Side-chain changes in a minibinder against ribosomal protein bS16

The target is the bacterial small ribosomal subunit protein bS16.

Target sequence: MSVKIRLMRLGAKKKPFYRIVVADSRVQRDGKCIEQIGFYNPMVECGAPGFLKVNAERLGYWLGVGAQPTDRVSWFIKKGFIEAQSGSAASTAQEA

Starting binder sequence: HNERLLIKAEDYYAKAEEAFEHNDRGDSIFFNAGQFQGKIQKLVDGEISEEEMAAIKEEYISIFESLYEEHSDDPNIQAIVAGFLEIARQ

Computed backbone of the complex, before any changes:
């Protein structure tokens, strides 16, 4: 059994919007999540308010207990868009 | 018409979202497609000028050309990127 950190698609057909959620990998993709830790709006300018928000403490906690980010979430971490509250936060931007 | 560009961008974004739903191979395409669509929305809303958009289009042409070459082994991915290139070259 694994816990995943993934994007959950919301919003209208023409207005993509995602929640960043922690979910059990056994649960269907439209099923209940364990925790919502952020959101992502691809239509907002990168770096502007409302583009991407993650609770760094919750992200750090879930990563620390072994939750596996999906490749899409991992890409955000590698690019430095997402920061976990951990001692390695300074090196995250280099992995993007 | 700028509204026509927006509709095309929305359609290609949906194609990209569907194509990469079950694999993460197109993450850079997915990110850039969303950002580009957002810029087109601002143009339609009057938040950026045609001059500003022209510079943005040049930037995205370069990005999508690079992504197109990067996926030369996958014609379905290339077709999606070509759609965004067509929009940017308008």
């Amino acid at each position: 059994m694994s816990v995943k950190i993934r994007l959950m698609r919301l919003g209208a057909k023409k207005k993509p919007f995602y929640r960043i959620v922690v979910a059990d990998s056994r649960v269907q993709r439209d099923g209940k999540c364990i925790e919502q830790i952020g959101f992502y709006n691809p239509m907002v300018e990168c770096g502007a308010p409302g583009f991407l928000k993650v609770n760094a403490e919750r992200l750090g906690y879930w990563l620390g207990v072994g939750a596996q980010p999906t490749d899409r979430v991992s890409w955000f971490i590698k690019k430095g868009f997402i920061e976990a509250q951990s001692g390695s936060a300074a090196s995250t931007a280099q992995e993007a | 018409h700028n509204e026509r560009l927006l509709i095309k961008a929305e359609d290609y974004y949906a194609k990209a979202e569907e194509a990469f739903e079950h694999n993460d191979r197109g993450d850079s395409i997915f990110f850039n497609a969303g950002q580009f669509q957002g810029k087109i929305q601002k143009l339609v809303d009057g938040e950026i000028s045609e001059e500003e958009m022209a510079a943005i289009k040049e930037e995205y042409i370069s990005i999508f050309e690079s992504l197109y070459e990067e996926h030369s082994d996958d014609p379905n991915i290339q077709a999606i990127v070509a759609g965004f290139l067509e929009i940017a070259r308008q």

All structures and all shifts in binding described here are computed predictions, and none has been checked by measurement.

(1) The Asp27Phe variant is predicted to bind about as well as the starting design, which remains the current lead. In binder helix 2, Asp27 lies against target Arg72 and Trp75 and forms a salt bridge with the arginine. Phenylalanine keeps both neighbours and reaches target Phe76, but cannot pair with a charge. Binder Tyr13 gains contact with target Met43 while losing its hydrogen bond to target Tyr18, and binder Phe30 parts from Arg72. The new nonpolar contact may simply offset these losses.

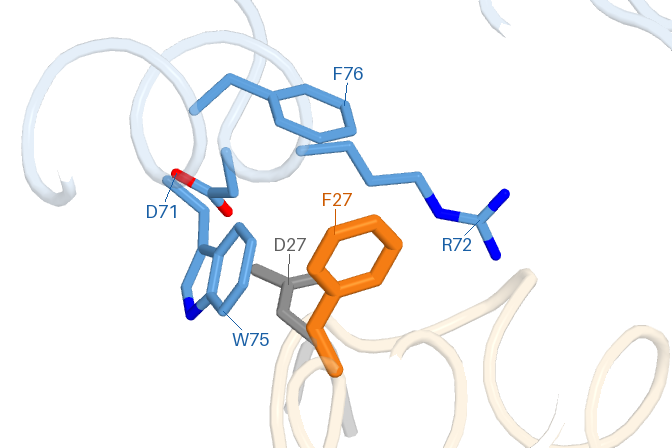
Asp27Phe, with the old side chain in gray, the new one in orange, and target Asp71, Arg72, Trp75 and Phe76 in blue. Only one of the repeated predictions is pictured each time, with dashes for its possible hydrogen bonds; a bond that most other predictions lack is treated as absent in the text.

(2) With Glu17Ala, Phe20Ile and Lys39Ile, the binder is expected to grip the target worse. The candidate has no reliably modelled complex, so only the earlier contacts offer an explanation. In helix 1, Glu17 forms a salt bridge with target Arg9 and a hydrogen bond with target Tyr18, while the backbone of Phe20 bonds to target Arg72. In helix 2, Lys39 pairs with target Glu45. Removing two charge pairs is a plausible cause, although the three changes cannot be separated.

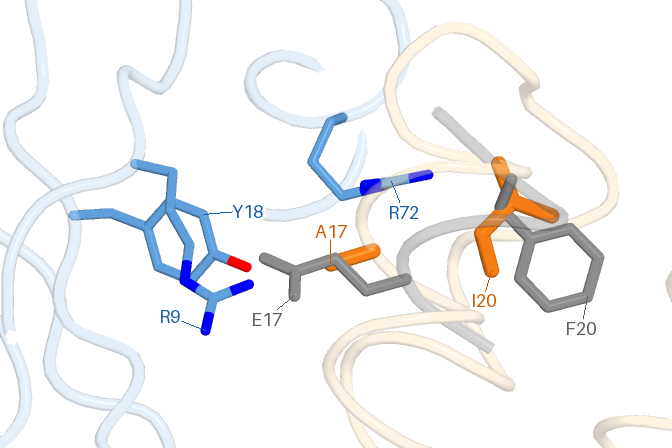
Glu17Ala and Phe20Ile beside target Arg9, Tyr18 and Arg72.

(3) If Glu17Trp, Phe20Trp and Gly38Trp are made together, predicted binding is severely compromised. Gly38 in helix 2 only grazes target Met43 in the current lead, and there may be little room there for an indole ring. Tryptophan at position 17 also removes the carboxylate that serves target Arg9 and Tyr18. Crowding and lost polar bonds could both contribute, but the candidate cannot be placed on the target with confidence.

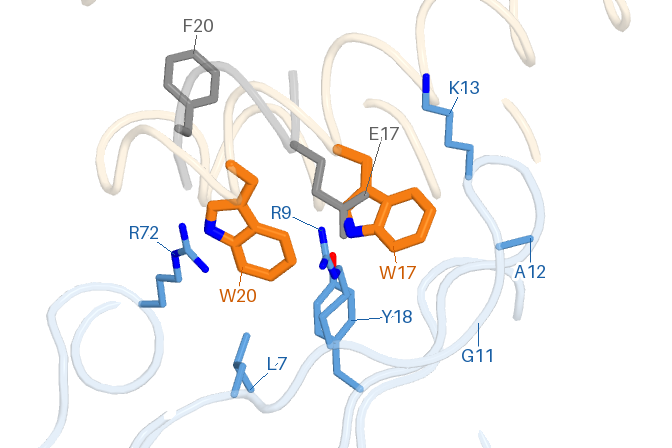
Glu17Trp and Phe20Trp among target residues including Arg9, Lys13, Tyr18 and Arg72.

(4) Phe30Leu: computed binding holds steady against the current lead, and the change is not kept. The Phe30 ring in helix 2 rests on target Tyr18 and Arg72, which the smaller leucine hardly reaches. Binder Gln35 meanwhile gains a main-chain hydrogen bond with the backbone of target Pro42. The aromatic contact at position 30 appears dispensable.

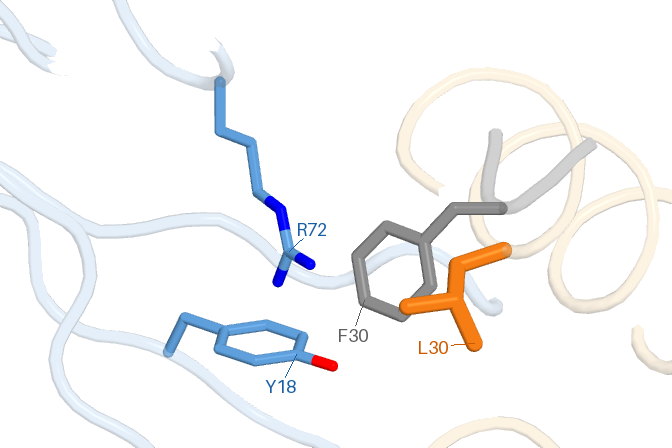
Phe30Leu next to target Tyr18 and Arg72.

(5) If the binder carries Glu10Ala, Asp27Tyr and Gln37Phe, it is predicted to bind about as strongly, so the current lead stands. Position 10 in helix 1 stays against target Lys14. Tyr27 retains target Trp75 but gives up the packing and salt bridge with target Arg72, while Phe37 in helix 2 extends its contact from target Met43 to Lys14 and Pro16. Binder Asp11 also pairs with target Lys13, and the backbone of binder Glu17 bonds to Arg72. The even result could conceal opposing effects.

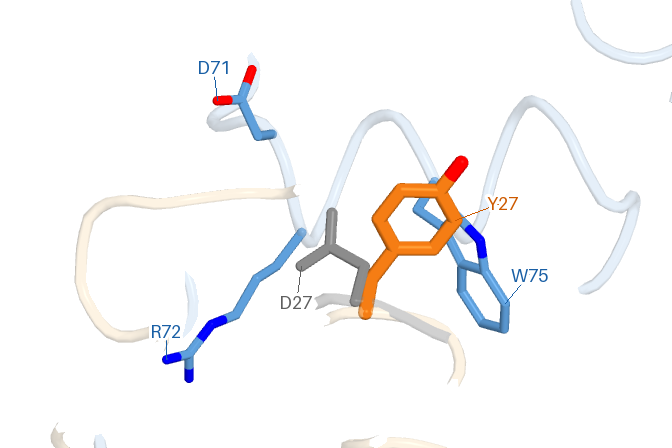
Asp27Tyr with target Asp71, Arg72 and Trp75.

(6) The binding prediction for Leu67Phe is essentially no change, and the candidate is set aside. Position 67 lies in binder helix 3, where neither side chain makes lasting contact with the target. Exchanging one hydrophobic residue for another there probably leaves the binding face much as it is.

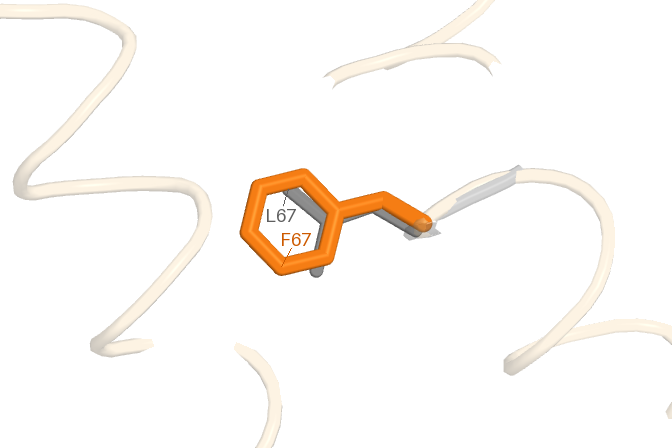
Leu67Phe, with no target residue near enough to be drawn.

(7) The variant combining Asp24Pro, Phe30Leu and Leu67Phe is predicted to be a stronger binder, and it becomes the current lead. Asp24 in helix 2 holds its negative charge close to that of target Asp71, whereas proline keeps the contact without the charge. Leu30 only brushes target Arg72, and Phe67 stays off the interface. Binder Gln35 gains the backbone bond with target Pro42, while Arg72 loses its hydrogen bond to binder Phe20 and its salt bridge to binder Asp27. Because the other two changes are each neutral alone, relief of repulsion at position 24 is the likeliest explanation, though Asp24Pro is not tested by itself.

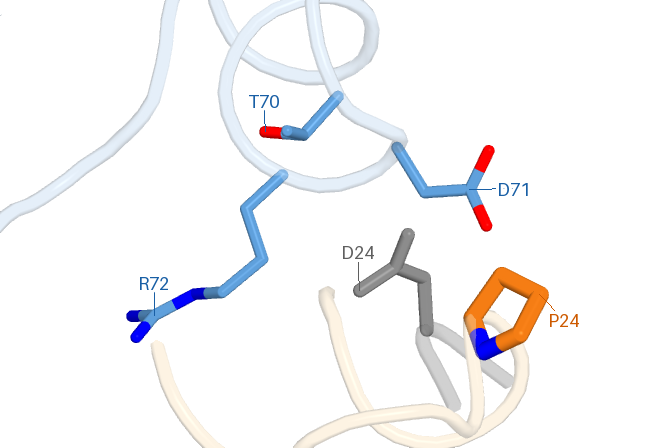
Asp24Pro beside target Thr70, Asp71 and Arg72.

(8) With Glu17Gln, the binder is expected to grip the target far worse, and no dependable bound structure emerges. Glutamine is nearly the same size as glutamate and can still form hydrogen bonds, but its neutral amide cannot make the salt bridge to target Arg9. This single change therefore suggests that the negative charge at position 17 is central to the interface.

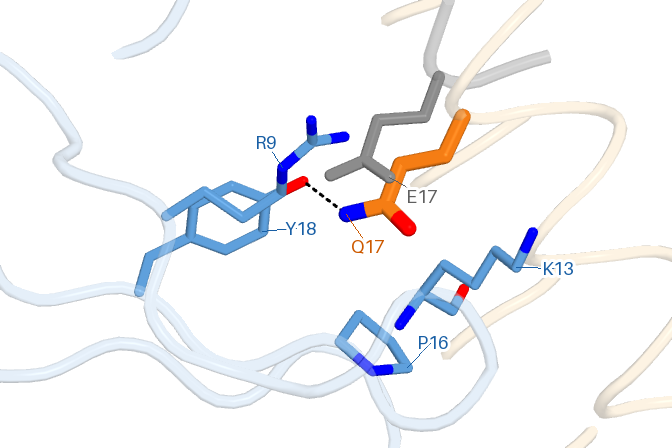
Glu17Gln with target Arg9, Lys13, Pro16 and Tyr18.

(9) If Tyr13Phe, Glu21Lys and Phe31Ser are made, modelled binding is heavily compromised, and the binder's placement becomes uncertain. In helix 1, Tyr13 loses the hydroxyl that bonds to target Tyr18, and the Glu21 charge that pairs with target Arg29 is reversed. In helix 2, a small polar serine replaces a ring nestled among target Cys46, Phe51, Trp75 and Phe81. Any of these could be costly, and their shares are unknown.

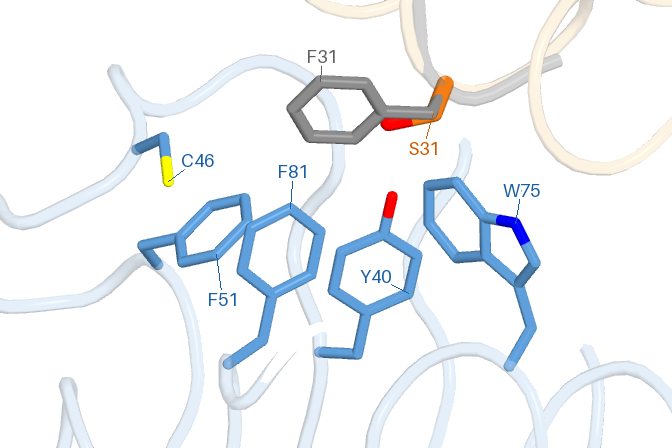
Phe31Ser laid onto the earlier design's pose, with target Tyr40, Cys46, Phe51, Trp75 and Phe81.

(10) Glu10Ala: predicted binding improves over the current lead, and the change is carried forward. Both side chains lie against target Lys14, and the glutamate forms no salt bridge with it, so alanine may supply the useful contact without confining a charged group. The contacts do not really explain the gain, however, since the only difference is a lost salt bridge between binder Glu21 and target Arg29. In candidate 5, the accompanying changes or the earlier background may have masked the benefit.

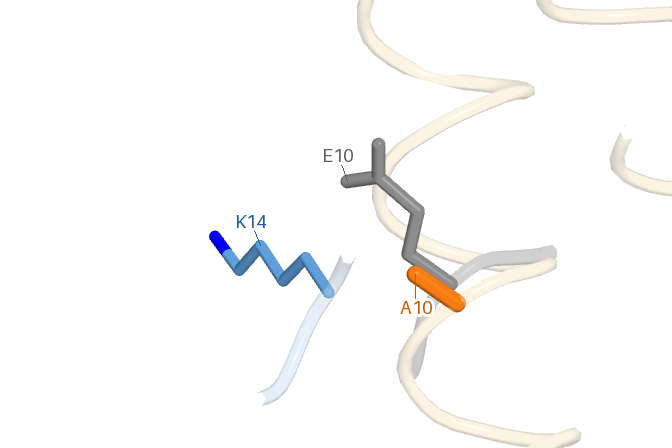
Glu10Ala next to target Lys14.

(11) If the binder receives Gln35Lys, Gly38Val and Gln41Leu, all in helix 2, it is expected to bind much less strongly. In the current lead, Gln35 hydrogen-bonds to the backbone of target Pro42, Val44 and Cys46. An amide can both donate and accept such bonds, whereas the lysine side chain only donates. Valine adds bulk where Gly38 skims target Met43, and leucine alters the Gln41 contact with the same methionine. Disruption along this target loop is plausible, but there is no trustworthy model of the complex to show it.

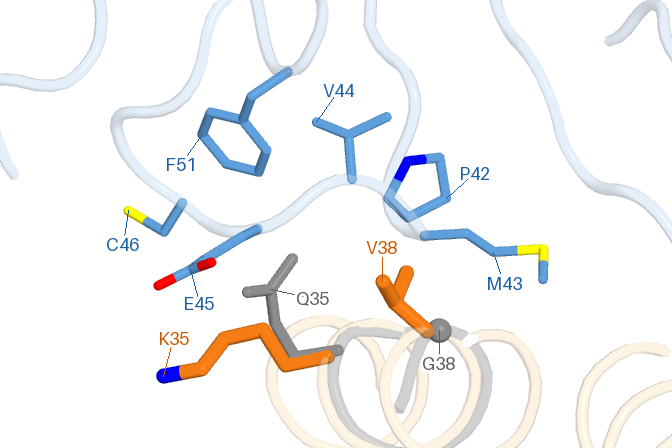
Gln35Lys and Gly38Val laid onto the earlier design's pose, with target Pro42 through Cys46 and Phe51.

(12) The binding prediction for Ala10Leu is a loss, so alanine stays. Leucine keeps the contact with target Lys14 and adds target Pro16 and Met43, but binder Gln37 loses its hydrogen bond to the Lys14 backbone. The larger side chain may displace that bond at a cost the extra packing does not repay. Alanine's advantage over both glutamate and leucine suggests that a small residue suits this site.

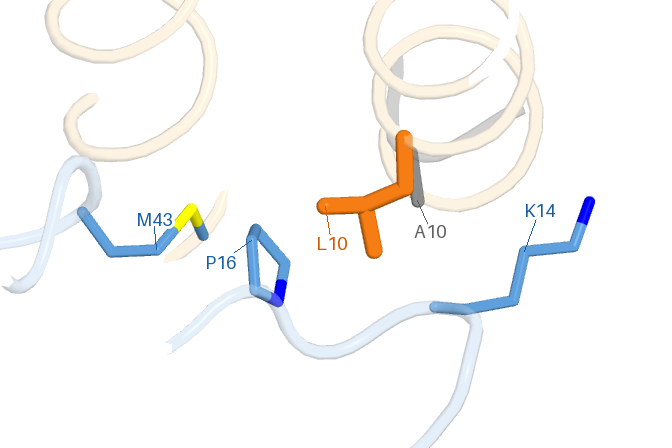
Ala10Leu with target Lys14, Pro16 and Met43.

(13) The Glu17Asp and Asp27Leu variant is computed to be a stronger binder, and it becomes the current lead. Asp17 preserves the negative charge and the bonds to target Arg9 and Tyr18, and adds a salt bridge to target Arg72. Asp27 by this stage touches only target Trp75, whereas Leu27 lies against Asp71, Arg72 and Trp75. Either the added charge pair or the broader packing could account for the gain in this candidate.

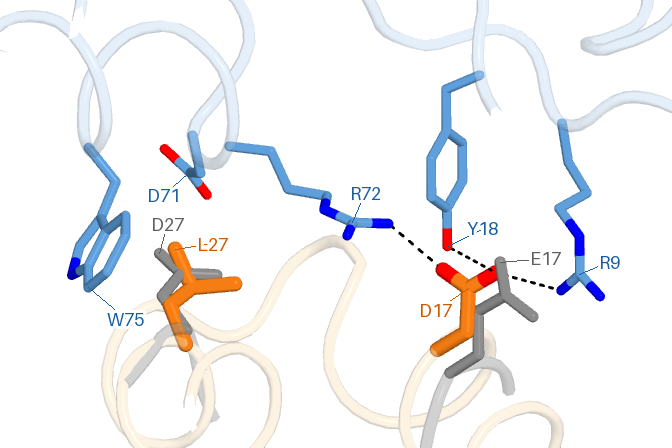
Glu17Asp and Asp27Leu with target Arg9, Tyr18, Asp71, Arg72 and Trp75.

(14) If Asp17Glu is made, predicted binding is improved, and this candidate takes over as the current lead. The restored glutamate holds target Arg9 and Tyr18 but does not pair with target Arg72, which now lies against binder Glu21 and forms a salt bridge there. The longer acid may allow a better arrangement of these charges. The candidate differs from candidate 10 only by Asp27Leu, which isolates leucine as beneficial. Since phenylalanine and tyrosine bring no net gain in earlier settings, a moderate aliphatic shape may matter more than hydrophobicity alone.

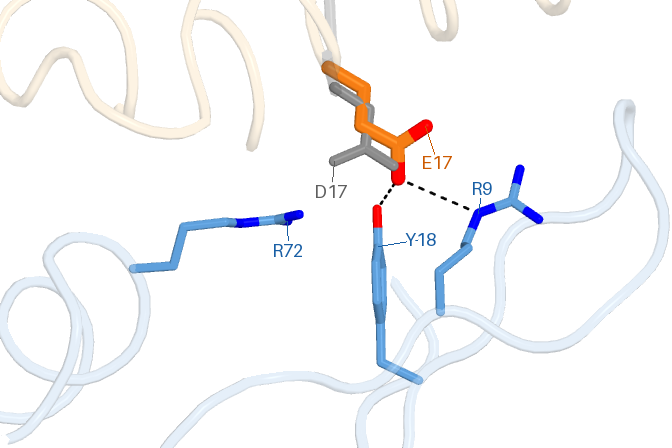
Asp17Glu beside target Arg9, Tyr18 and Arg72.

(15) With Leu27Trp and Gln35Ile, the binder is predicted to grip the target far worse. Trp27 touches the same three target residues as leucine. Ile35 keeps the main-chain bond with target Pro42 and the contact with Glu45, but loses the side-chain bonds to the Pro42, Val44 and Cys46 backbone and no longer rests on Cys46. Binder Glu21 and Pro24 also part from target Arg72 and Asp71, respectively. New contacts from binder Ala14, Glu17 and Lys39 to target Lys13, Arg9 and Glu45 do not compensate. The missing amide is a likely cause, although the bulk of tryptophan may contribute.

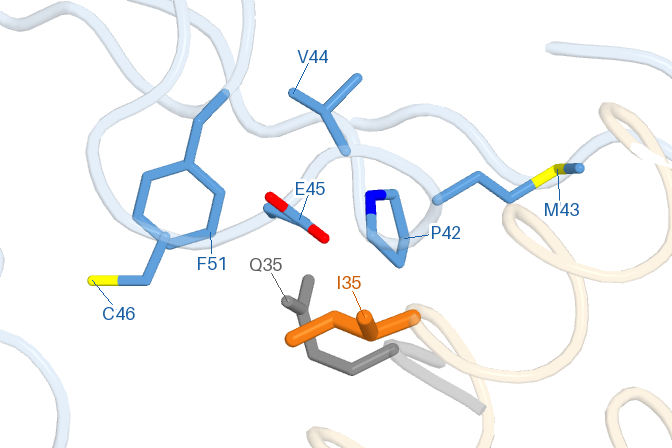
Gln35Ile with target Pro42 through Cys46 and Phe51.

(16) Gln35Phe: computed binding deteriorates sharply against the current lead, and the binder has no well-defined position on the target. A phenyl ring cannot form hydrogen bonds to the backbone of target Pro42, Val44 and Cys46, and it may also crowd the loop. This change isolates position 35 and agrees with the lysine and isoleucine candidates in suggesting that the loop needs the glutamine amide.

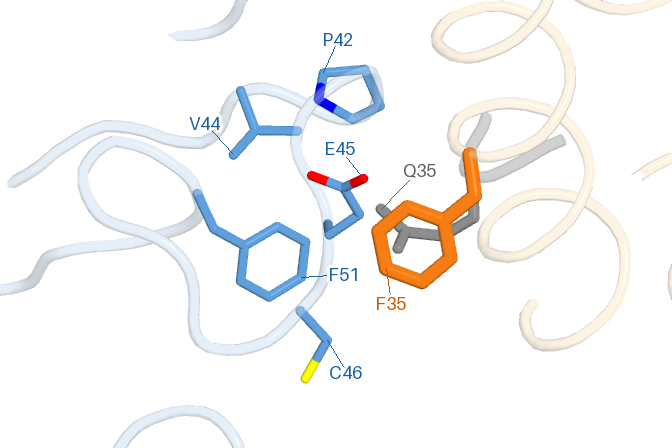
Gln35Phe beside target Pro42, Val44, Glu45, Cys46 and Phe51.

(17) If the binder carries Tyr13Trp, it is expected to bind less strongly, so tyrosine is retained. Tyr13 rests on target Pro16 and Pro42 and hydrogen-bonds to target Tyr18. Tryptophan keeps both prolines and touches Tyr18, but the hydrogen bond is gone. The larger ring apparently does not make up for a well-placed hydroxyl.

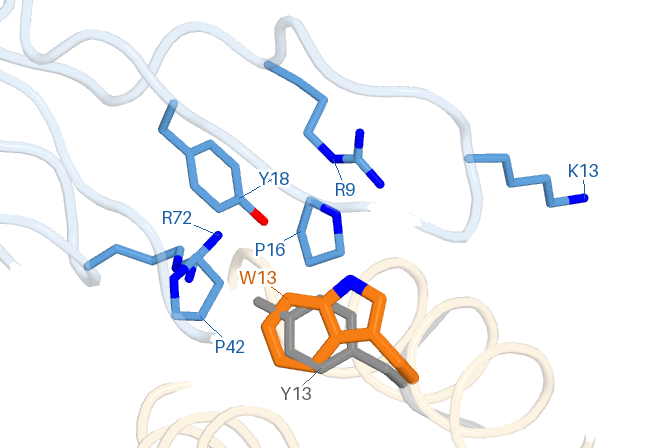
Tyr13Trp among target residues including Pro16, Tyr18 and Pro42.

The best design overall is candidate 14, which differs from the start by Glu10Ala, Asp24Pro, Asp27Leu, Phe30Leu and Leu67Phe. It is predicted to bind far better than the starting design, and its interface is modelled with confidence.

Final binder sequence: HNERLLIKAADYYAKAEEAFEHNPRGLSILFNAGQFQGKIQKLVDGEISEEEMAAIKEEYISIFESFYEEHSDDPNIQAIVAGFLEIARQ

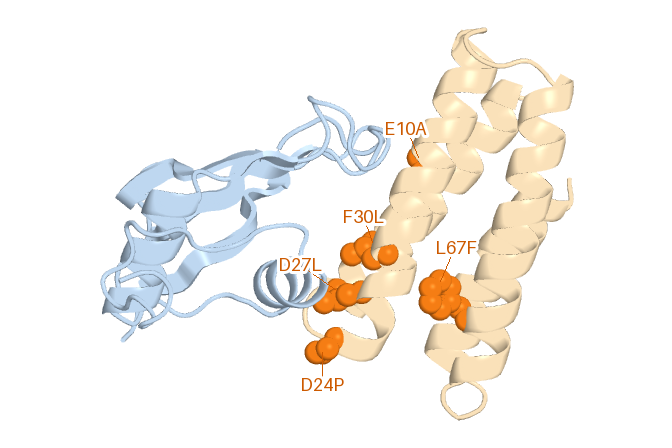
The whole final complex, with the target in pale blue, the binder in pale orange and the side chains that differ from the start as orange spheres.

The predictions favor a binder built around two polar anchors. Position 17 needs a negative charge, preferably glutamate, facing target Arg9 and Tyr18, and position 35 needs glutamine to bond with the backbone of the target loop from Pro42 to Cys46. They also favor tyrosine at 13, a small residue at 10, leucine at 27 against target Trp75, and probably an uncharged residue such as proline at 24 beside target Asp71.

In the final model, binder Phe31 fills the hydrophobic patch of target Cys46, Phe51, Trp75 and Phe81. Binder Glu21 and Lys42 pair with target Arg72 and Glu45, and binder Gln37 and Gln41 rest on target Met43, although none of these five positions is varied alone. Binder positions 30 and 67 accept either leucine or phenylalanine. The predictions argue against neutralizing position 17, replacing the amide at 35, or enlarging positions 10 and 13 to gain packing at the expense of a hydrogen bond.